# Designing a minibinder against SpoVG

The target is the putative septation protein SpoVG, from the Terrabacteria group.

Target sequence: MEVTDVRLRRVNTEGRMRAIASITFDQEFVVHDVRVIDGNNGLFVAMPSKRTPDGEFRDIAHPINSGTRGKIQEAVLEAYQKAEAPQQMEYEGAGAS

Starting binder: SSRRRARALLSKIADVLTEINDLMQSGKMSAKKFRRFRRRIRRLVKRFYRVVHHDPALEDEAGDLVFEFKHYEREFEAEQAQ

Co-folded model of the target and the binder:
């Protein structure tokens, strides 16, 4: 299983999220809502999760072995390093006359 | 105020994450300790979402902290599988 494309956009949020990405595997399967988070030990890749009503979080998609997890992390973080700096949406609607 | 309580809960979650990270980096985390931390995090997160009502900025911060916890959880599970 190979990562064949990463579509990533850097974001500038008040939290720890630094990018949102989509990952394509073997040119056949895409996973959306992958995130780059600035954690205690630097940047890491978060797989998409859903919050359940009882306060738990379930992964929608995730790697099940360390090899695939490593390939995903390397590909996404490489794309992050190569991505342009985030464009801040400063405001909208001002001056619409 | 609920905003003050919610921020206090986020601070407690962050403190627990720091403790988890320290134990994982030192190689001193155990399955028993990790289960206790997981239970603590789940309770704090549940309490946060009951308190925070309609504050997207605080909810985004909580989400980032949960992602960091899940990152540690996956790393720990990978270590246990070896």
């Amino acid at each position: 299983m190979e990562v064949t494309d990463v579509r990533l956009r850097r974001v500038n949020t008040e939290g720890r999220m630094r990018a949102i990405a989509s990952i394509t595997f073997d040119q056949e399967f895409v996973v959306h809502d992958v995130r780059v988070i600035d954690g205690n030990n630097g940047l890491f890749v978060a797989m998409p999760s859903k919050r359940t009503p009882d306060g738990e979080f379930r992964d929608i998609a995730h790697p099940i072995n360390s090899g695939t997890r490593g390939k995903i992390q390397e590909a996404v973080l490489e794309a992050y390093q190569k991505a342009e700096a985030p464009q801040q949406m400063e405001y909208e609607g001002a001056g619409a006359s | 105020s609920s905003r003050r309580r919610a921020r206090a809960l986020l601070s407690k979650i962050a403190d627990v994450l720091t403790e988890i990270n320290d134990l994982m980096q030192s190689g001193k985390m155990s399955a028993k300790k990790f289960r206790r931390f997981r239970r603590r995090i789940r309770r704090l997160v549940k309490r946060f979402y009951r308190v925070v009502h309609h504050d997207p900025a605080l909810e985004d911060e909580a989400g980032d902290l949960v992602f960091e916890f899940k990152h540690y959880e996956r790393e720990f599970e990978a270590e246990q599988a070896q």

The structures and binding effects here are a computer model's best guesses, and none has been measured.

## The binder's third helix and the target's strands

Q: Is any binding benefit predicted from swapping binder Phe67 to Met?

A: No benefit and no harm, so the starting binder remains the template, the design each candidate is compared with. Phe67, in helix 3, rests against target Arg35, Ile37, Phe44 and Ala46. Met reaches target Phe57 instead, the binder shifts, and its Lys70 loses hold of Phe57. The flexible, hydrophobic Met may simply support a comparable alternative fit.

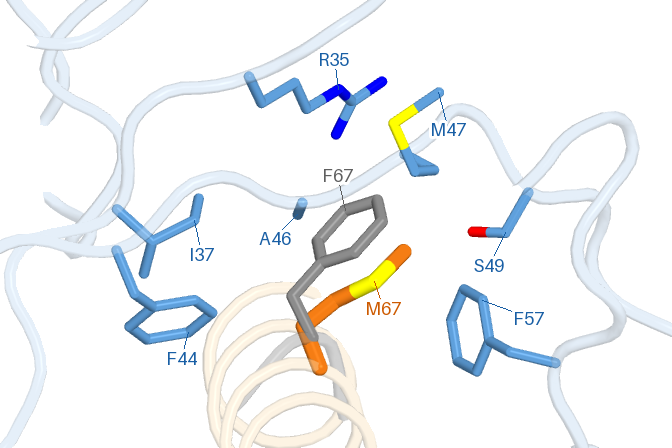
Binder Phe67 to Met near target Ile37, Phe44, Ala46 and Phe57, with the old side chain gray, the new one orange and target residues blue. The close-ups each come from a single predicted structure, whose polar contacts are dashed; the discussion ignores those that don't recur across predictions.

Q: Would the candidate with binder Arg74 to Lys be expected to bind less or more avidly than the template?

A: Less avidly, by prediction, and the template stays. Arg74, in helix 3, forms a salt bridge with target Asp59, whereas the Lys candidate cannot be placed reliably. Lys keeps the charge, so Arg's reach or broader tip may matter in this template, though that is uncertain.

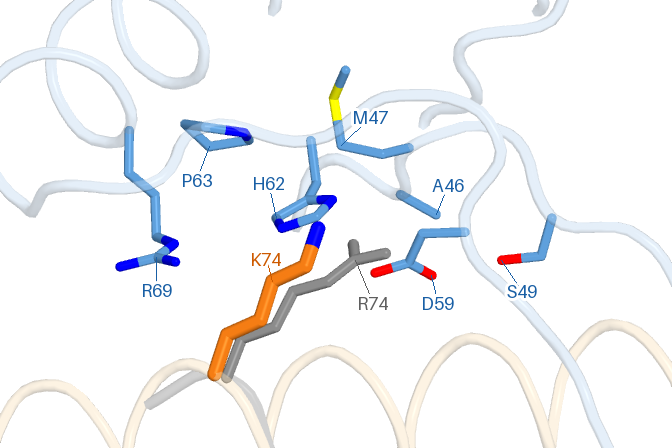
Binder Arg74 to Lys, laid onto the earlier design's pose, near target Asp59 and Arg69.

Q: My colleague thinks binder Gly63 to Arg binds more poorly than the template. Does the prediction agree?

A: No, it is predicted to bind more strongly and becomes the template. Gly63, in helix 3, has no steady contact. Arg lies against target Arg35 and Phe57, and binder Asp64 gains contact with target Ile37. Added packing, and perhaps a steadier helix without Gly, may outweigh having two positive charges close together.

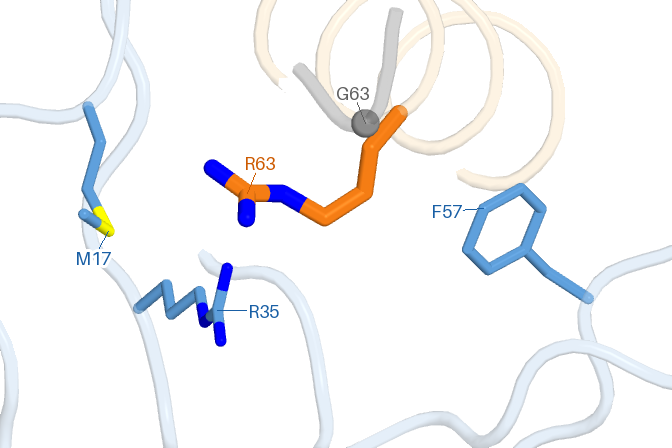
Binder Gly63 to Arg near target Met17, Arg35 and Phe57.

## The second and third helices

Q: What happens to predicted binding if we go with binder Tyr49 to Leu and Asp64 to Val?

A: It improves greatly, and both swaps enter the template. In helix 2, Leu49 keeps Tyr's contacts with target Arg51 and Phe57, adding Gly55 and a backbone hydrogen bond to Arg51. In helix 3, Val64 gives up Asp's hydrogen bonds to the backbone of target Arg16 and Met17 but still touches Arg16 and Ile37.

Binder Asn21, Val45 and Lys46 now meet target Asn40, Phe57 and Gly55, respectively, while binder Arg74 loses its salt bridge. Compact hydrophobic side chains may let the helices settle closer, but neither swap can be credited alone.

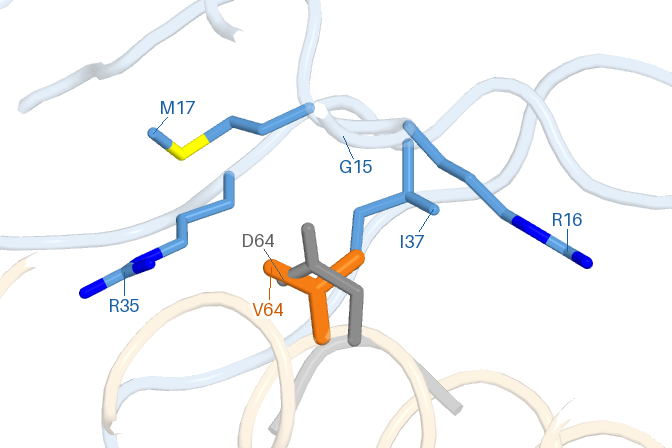
Binder Asp64 to Val near target Arg16, Met17, Arg35 and Ile37.

Q: I only have budget for candidates predicted to improve binding. Does binder Lys32 to Arg with Asp60 to Glu qualify?

A: It doesn't; predicted binding drops sharply, and the template stands. Lys32, in helix 2, has no steady contact, while Asp60, in helix 3, forms a salt bridge with target Arg35 and touches Tyr91. Both swaps preserve charge, yet the model finds no dependable placement. This candidate cannot separate their effects.

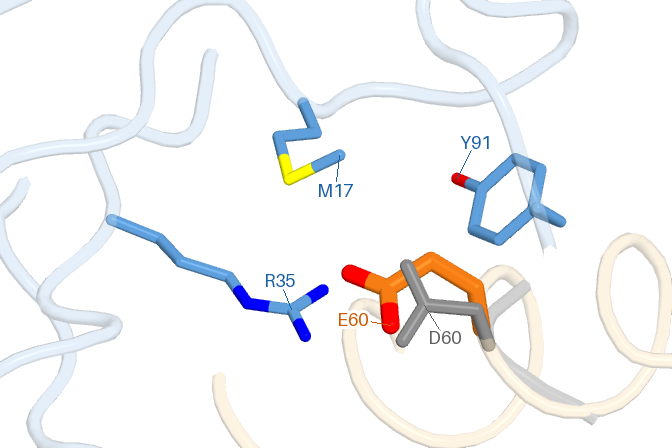
Binder Asp60 to Glu, laid onto the earlier design's pose, near target Arg35 and Tyr91.

Q: State whether binder Lys46 to Arg is favourable or unfavourable for modelled binding.

A: Neither; it looks neutral and is not kept. Both side chains lie against target Gly55 from helix 2, although binder Leu49 loses contact with target Phe57. Either long, basic residue seems to serve.

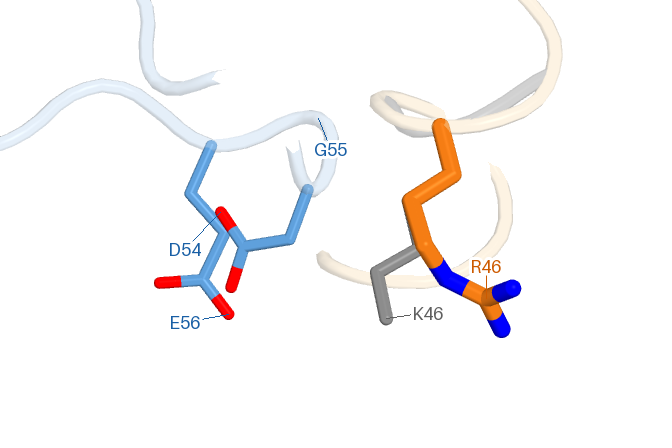
Binder Lys46 to Arg near target Asp54, Gly55 and Glu56.

## The start of the third helix and the loop before it

Q: Is any binding benefit predicted from binder Asp60 to Glu on its own?

A: None. It is a large predicted liability and is dropped. Glu loses Asp's contacts with target Arg35 and Tyr91 and finds no steady replacement. The binder shifts, and its Asn21, Leu65 and Phe67 part from target Asn40, Arg16 and Met47, respectively. One extra methylene probably misplaces the carboxylate, which could also account for the result with Lys32 to Arg.

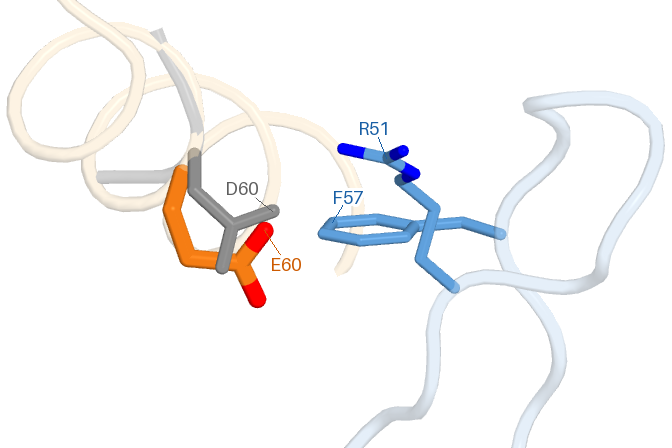
Binder Asp60 to Glu near target Arg51 and Phe57, with the old binder laid onto the new pose.

Q: Would binder Asp60 to Glu with Lys70 to Glu be expected to bind less or more avidly than the template?

A: Far less avidly in the model, so neither swap is kept. The binder shifts, and Glu60 only grazes target Arg51 and Phe57. Lys70, also in helix 3, hydrogen-bonds to target Phe57's backbone and pairs with target Asp59; Glu70 does neither. An acid should suit those partners poorly, but Glu60 alone is already very costly, leaving Glu70's share unknown.

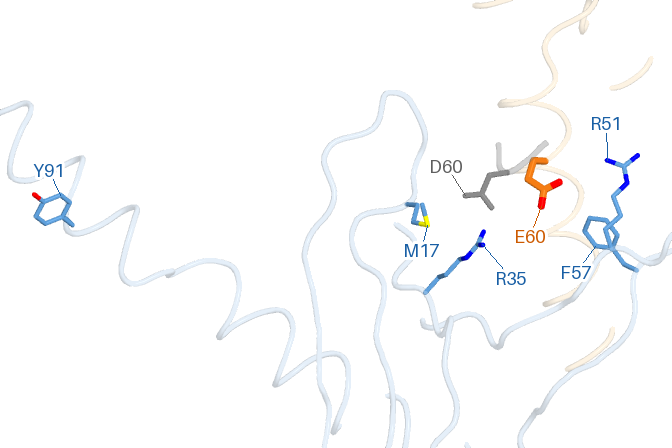
Binder Asp60 to Glu near target Arg35, Arg51, Phe57 and Tyr91.

Q: Is it true, as my colleague expects, that binder His54 to Asp binds more poorly than the template?

A: No, predicted binding is comparable, and the template is unchanged. Neither residue makes steady target contact from this loop, which may be why the added charge matters little.

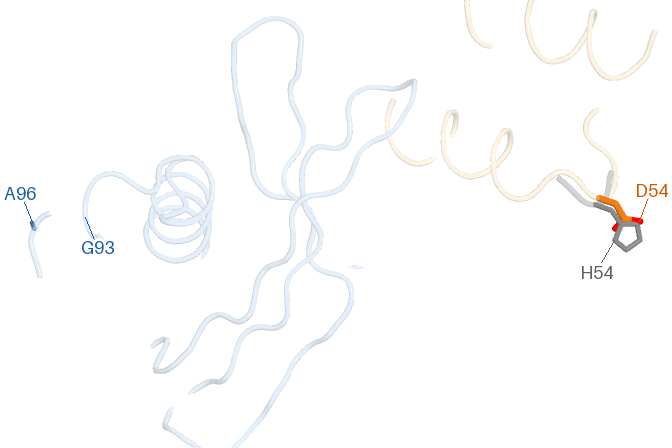
Binder His54 to Asp near target Gly93 and Ala96.

## Around target Phe57

Q: What happens to predicted binding if we go with binder Phe48 to Ala?

A: It gets much weaker, and Phe48 stays. Neither residue steadily touches the target from this helix 2 position. Even so, binder Val45 and Lys46 lose their contacts and Leu49 its backbone hydrogen bond, while binder Arg42 and Glu59 gain contacts with target Glu56 and Arg51, respectively. The large ring may brace the binder's own helices.

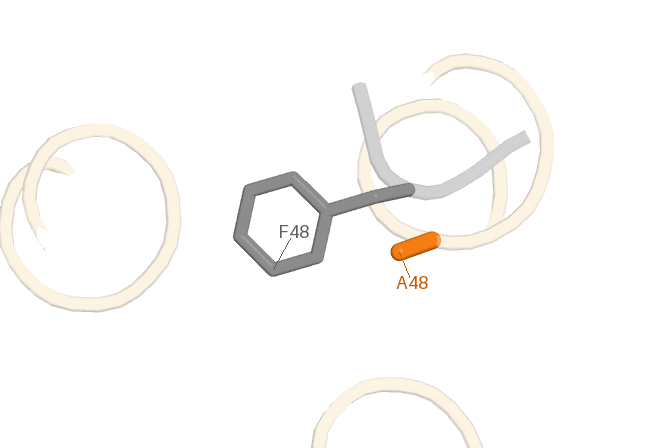
Binder Phe48 to Ala, with no target residue close enough to be drawn.

Q: My budget covers only predicted improvements. Does binder Ala62 to Leu qualify?

A: It doesn't; modelled binding is flat, so Ala62 stays. Both residues touch target Phe57 from helix 3, and the extra bulk brings no apparent gain. The surrounding contacts change much as they do with Phe48 to Ala, so those changes alone cannot explain that candidate's decline.

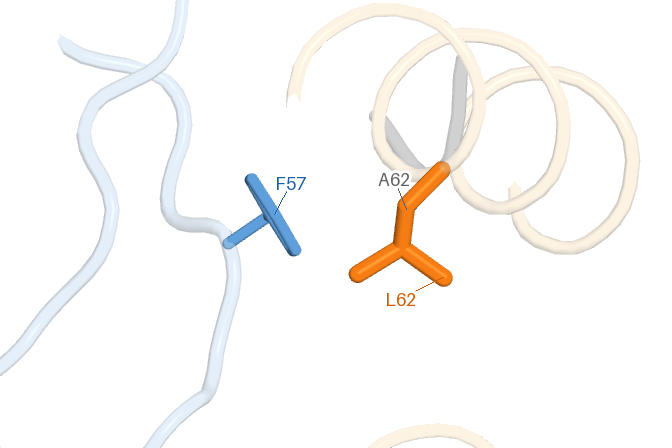
Binder Ala62 to Leu beside target Phe57.

## The first helix and target Asn40

Q: State whether binder Thr18 to Lys is favourable or unfavourable for predicted binding.

A: Favourable in the model, and Lys18 joins the template. Both Thr and Lys only brush target Asn40 from helix 1, and binder Val64 loses contact with target Arg16. The contacts don't explain the gain, though Lys generally suits a helix better than Thr.

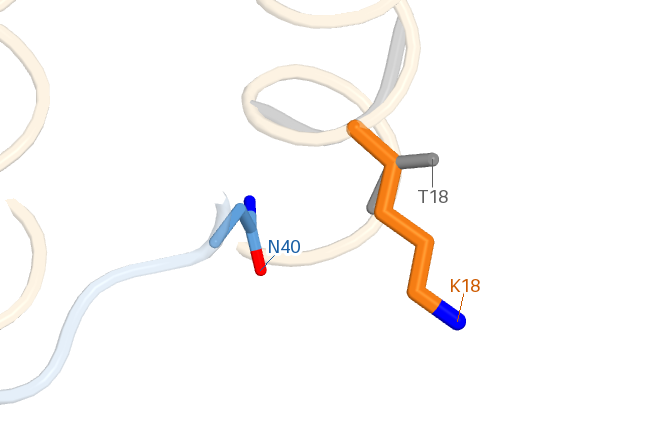
Binder Thr18 to Lys beside target Asn40.

## The patch around target Phe44

Q: Is any binding benefit predicted from binder Phe67 to Asn?

A: None. It is a predicted liability, and Phe67 stays. In this template the ring covers target Ile37, Phe44, Ala46, Met47 and Ser49. Asn touches only Ser49 and Phe57, with the binder docked differently. Met also leaves this patch, without a predicted cost in the starting design, so Asn's small size and polarity may be the problem.

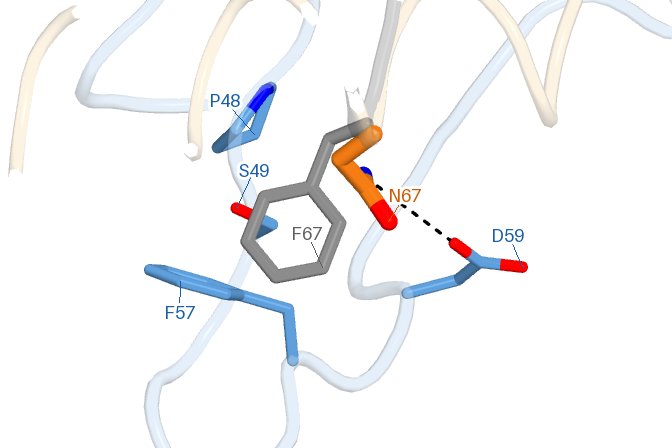
Binder Phe67 to Asn near target Ser49, Phe57 and Asp59, with the old binder laid onto the new pose.

Q: Would binder Phe67 to Ile with Lys70 to Ser be expected to bind less or more avidly than the template?

A: The prediction is much less avidly, and both swaps are dropped. Ile retains only target Phe44 and Ala46, while Ser loses Lys70's bonds to target Phe57 and Asp59. Helix 2 contacts also slip, and binder Glu61 approaches the like-charged target Glu14. Reduced packing and lost polar bonds could both contribute.

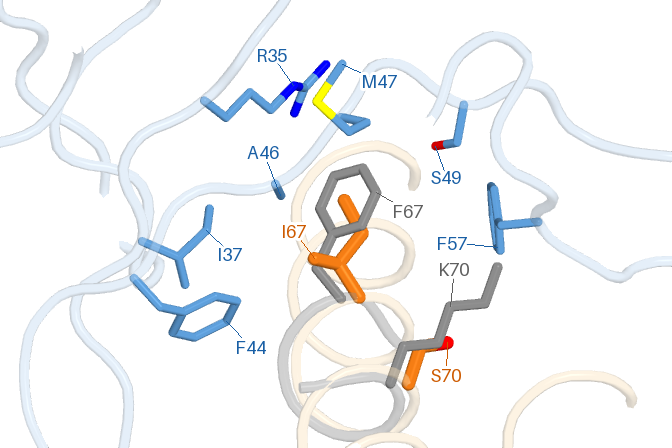
Binder Phe67 to Ile and Lys70 to Ser near target Ile37, Phe44, Ala46 and Phe57.

## Target Arg51 and Arg69

Q: My colleague expects binder Leu49 to Glu to bind more poorly than the template. Is that the prediction?

A: Yes, and by a wide margin, so Leu49 stays. Glu forms a salt bridge with target Arg51 but loses the backbone hydrogen bond and the contacts with Gly55 and Phe57. Binder Glu59 also loses its own bridge to Arg51 and its contact with Phe57. The new charge seems to displace an existing partner while sacrificing hydrophobic packing.

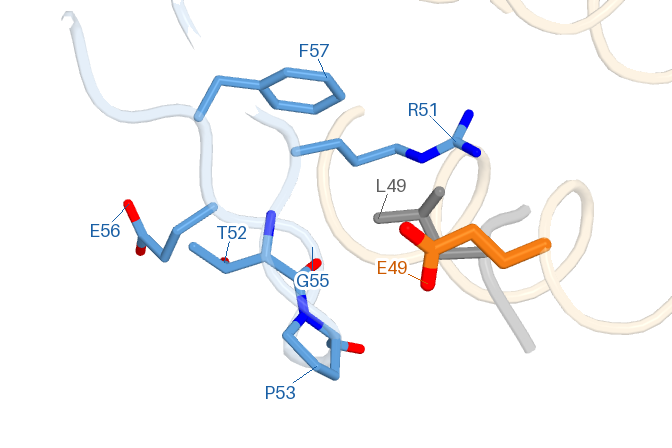
Binder Leu49 to Glu near target Arg51, Gly55 and Phe57.

Q: What happens to predicted binding if we go with binder Arg74 to Tyr?

A: Nothing really; it is roughly unchanged, and Arg74 stays. In this template Arg74 lies against the like-charged target Arg69, with no bridge to Asp59. Tyr keeps that contact without the charge. The earlier sensitivity to Lys may therefore depend on the bridge present in the starting design.

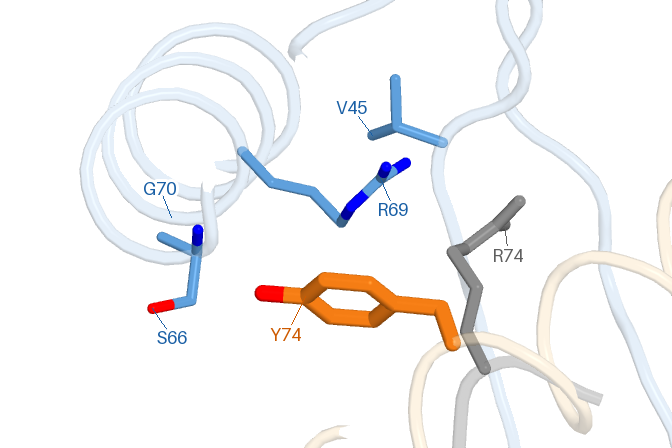
Binder Arg74 to Tyr near target Val45, Ser66 and Arg69.

## What SpoVG wants from a binder

The best design carries Thr18 to Lys, Tyr49 to Leu, Gly63 to Arg and Asp64 to Val. It is predicted to bind far better than the start, with a confidently modelled interface.

Best design: SSRRRARALLSKIADVLKEINDLMQSGKMSAKKFRRFRRRIRRLVKRFLRVVHHDPALEDEARVLVFEFKHYEREFEAEQAQ

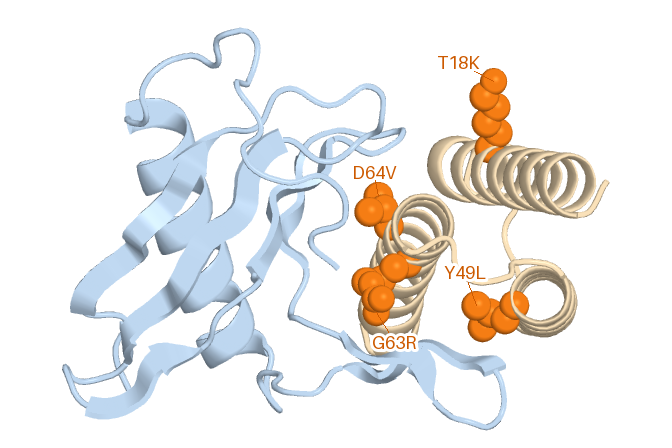
The whole final complex, with the target pale blue, the binder pale orange and side chains that differ from the start as orange spheres.

The predictions favor an interface built on helix 3 and supported by helix 2. Binder position 67 suits a large hydrophobic residue, with Phe covering the patch around target Ile37 and Phe44. Binder Val45, Leu49, Ala62, Arg63 and Val66 surround target Phe57, and Arg63 also hydrogen-bonds to target Ser49. Leu49 and Val64 are favored as a pair.

Among polar contacts, the predictions favor the short Asp at binder position 60, facing target Arg35. Binder Glu59, Glu68 and Lys70 pair with target Arg51, Arg16 and Asp59, respectively, though none is tested alone. Away from the main contacts, Phe48 and Lys18 are favored, perhaps for supporting the fold.

The swaps tried at binder positions 46, 54 and 62 make little predicted difference, as does Tyr74 once the bridge there is gone. The predictions argue against Glu at 60 or 49, Ala at 48, Asn at 67, Ile67 combined with Ser70, and Lys at 74 where Arg reaches target Asp59.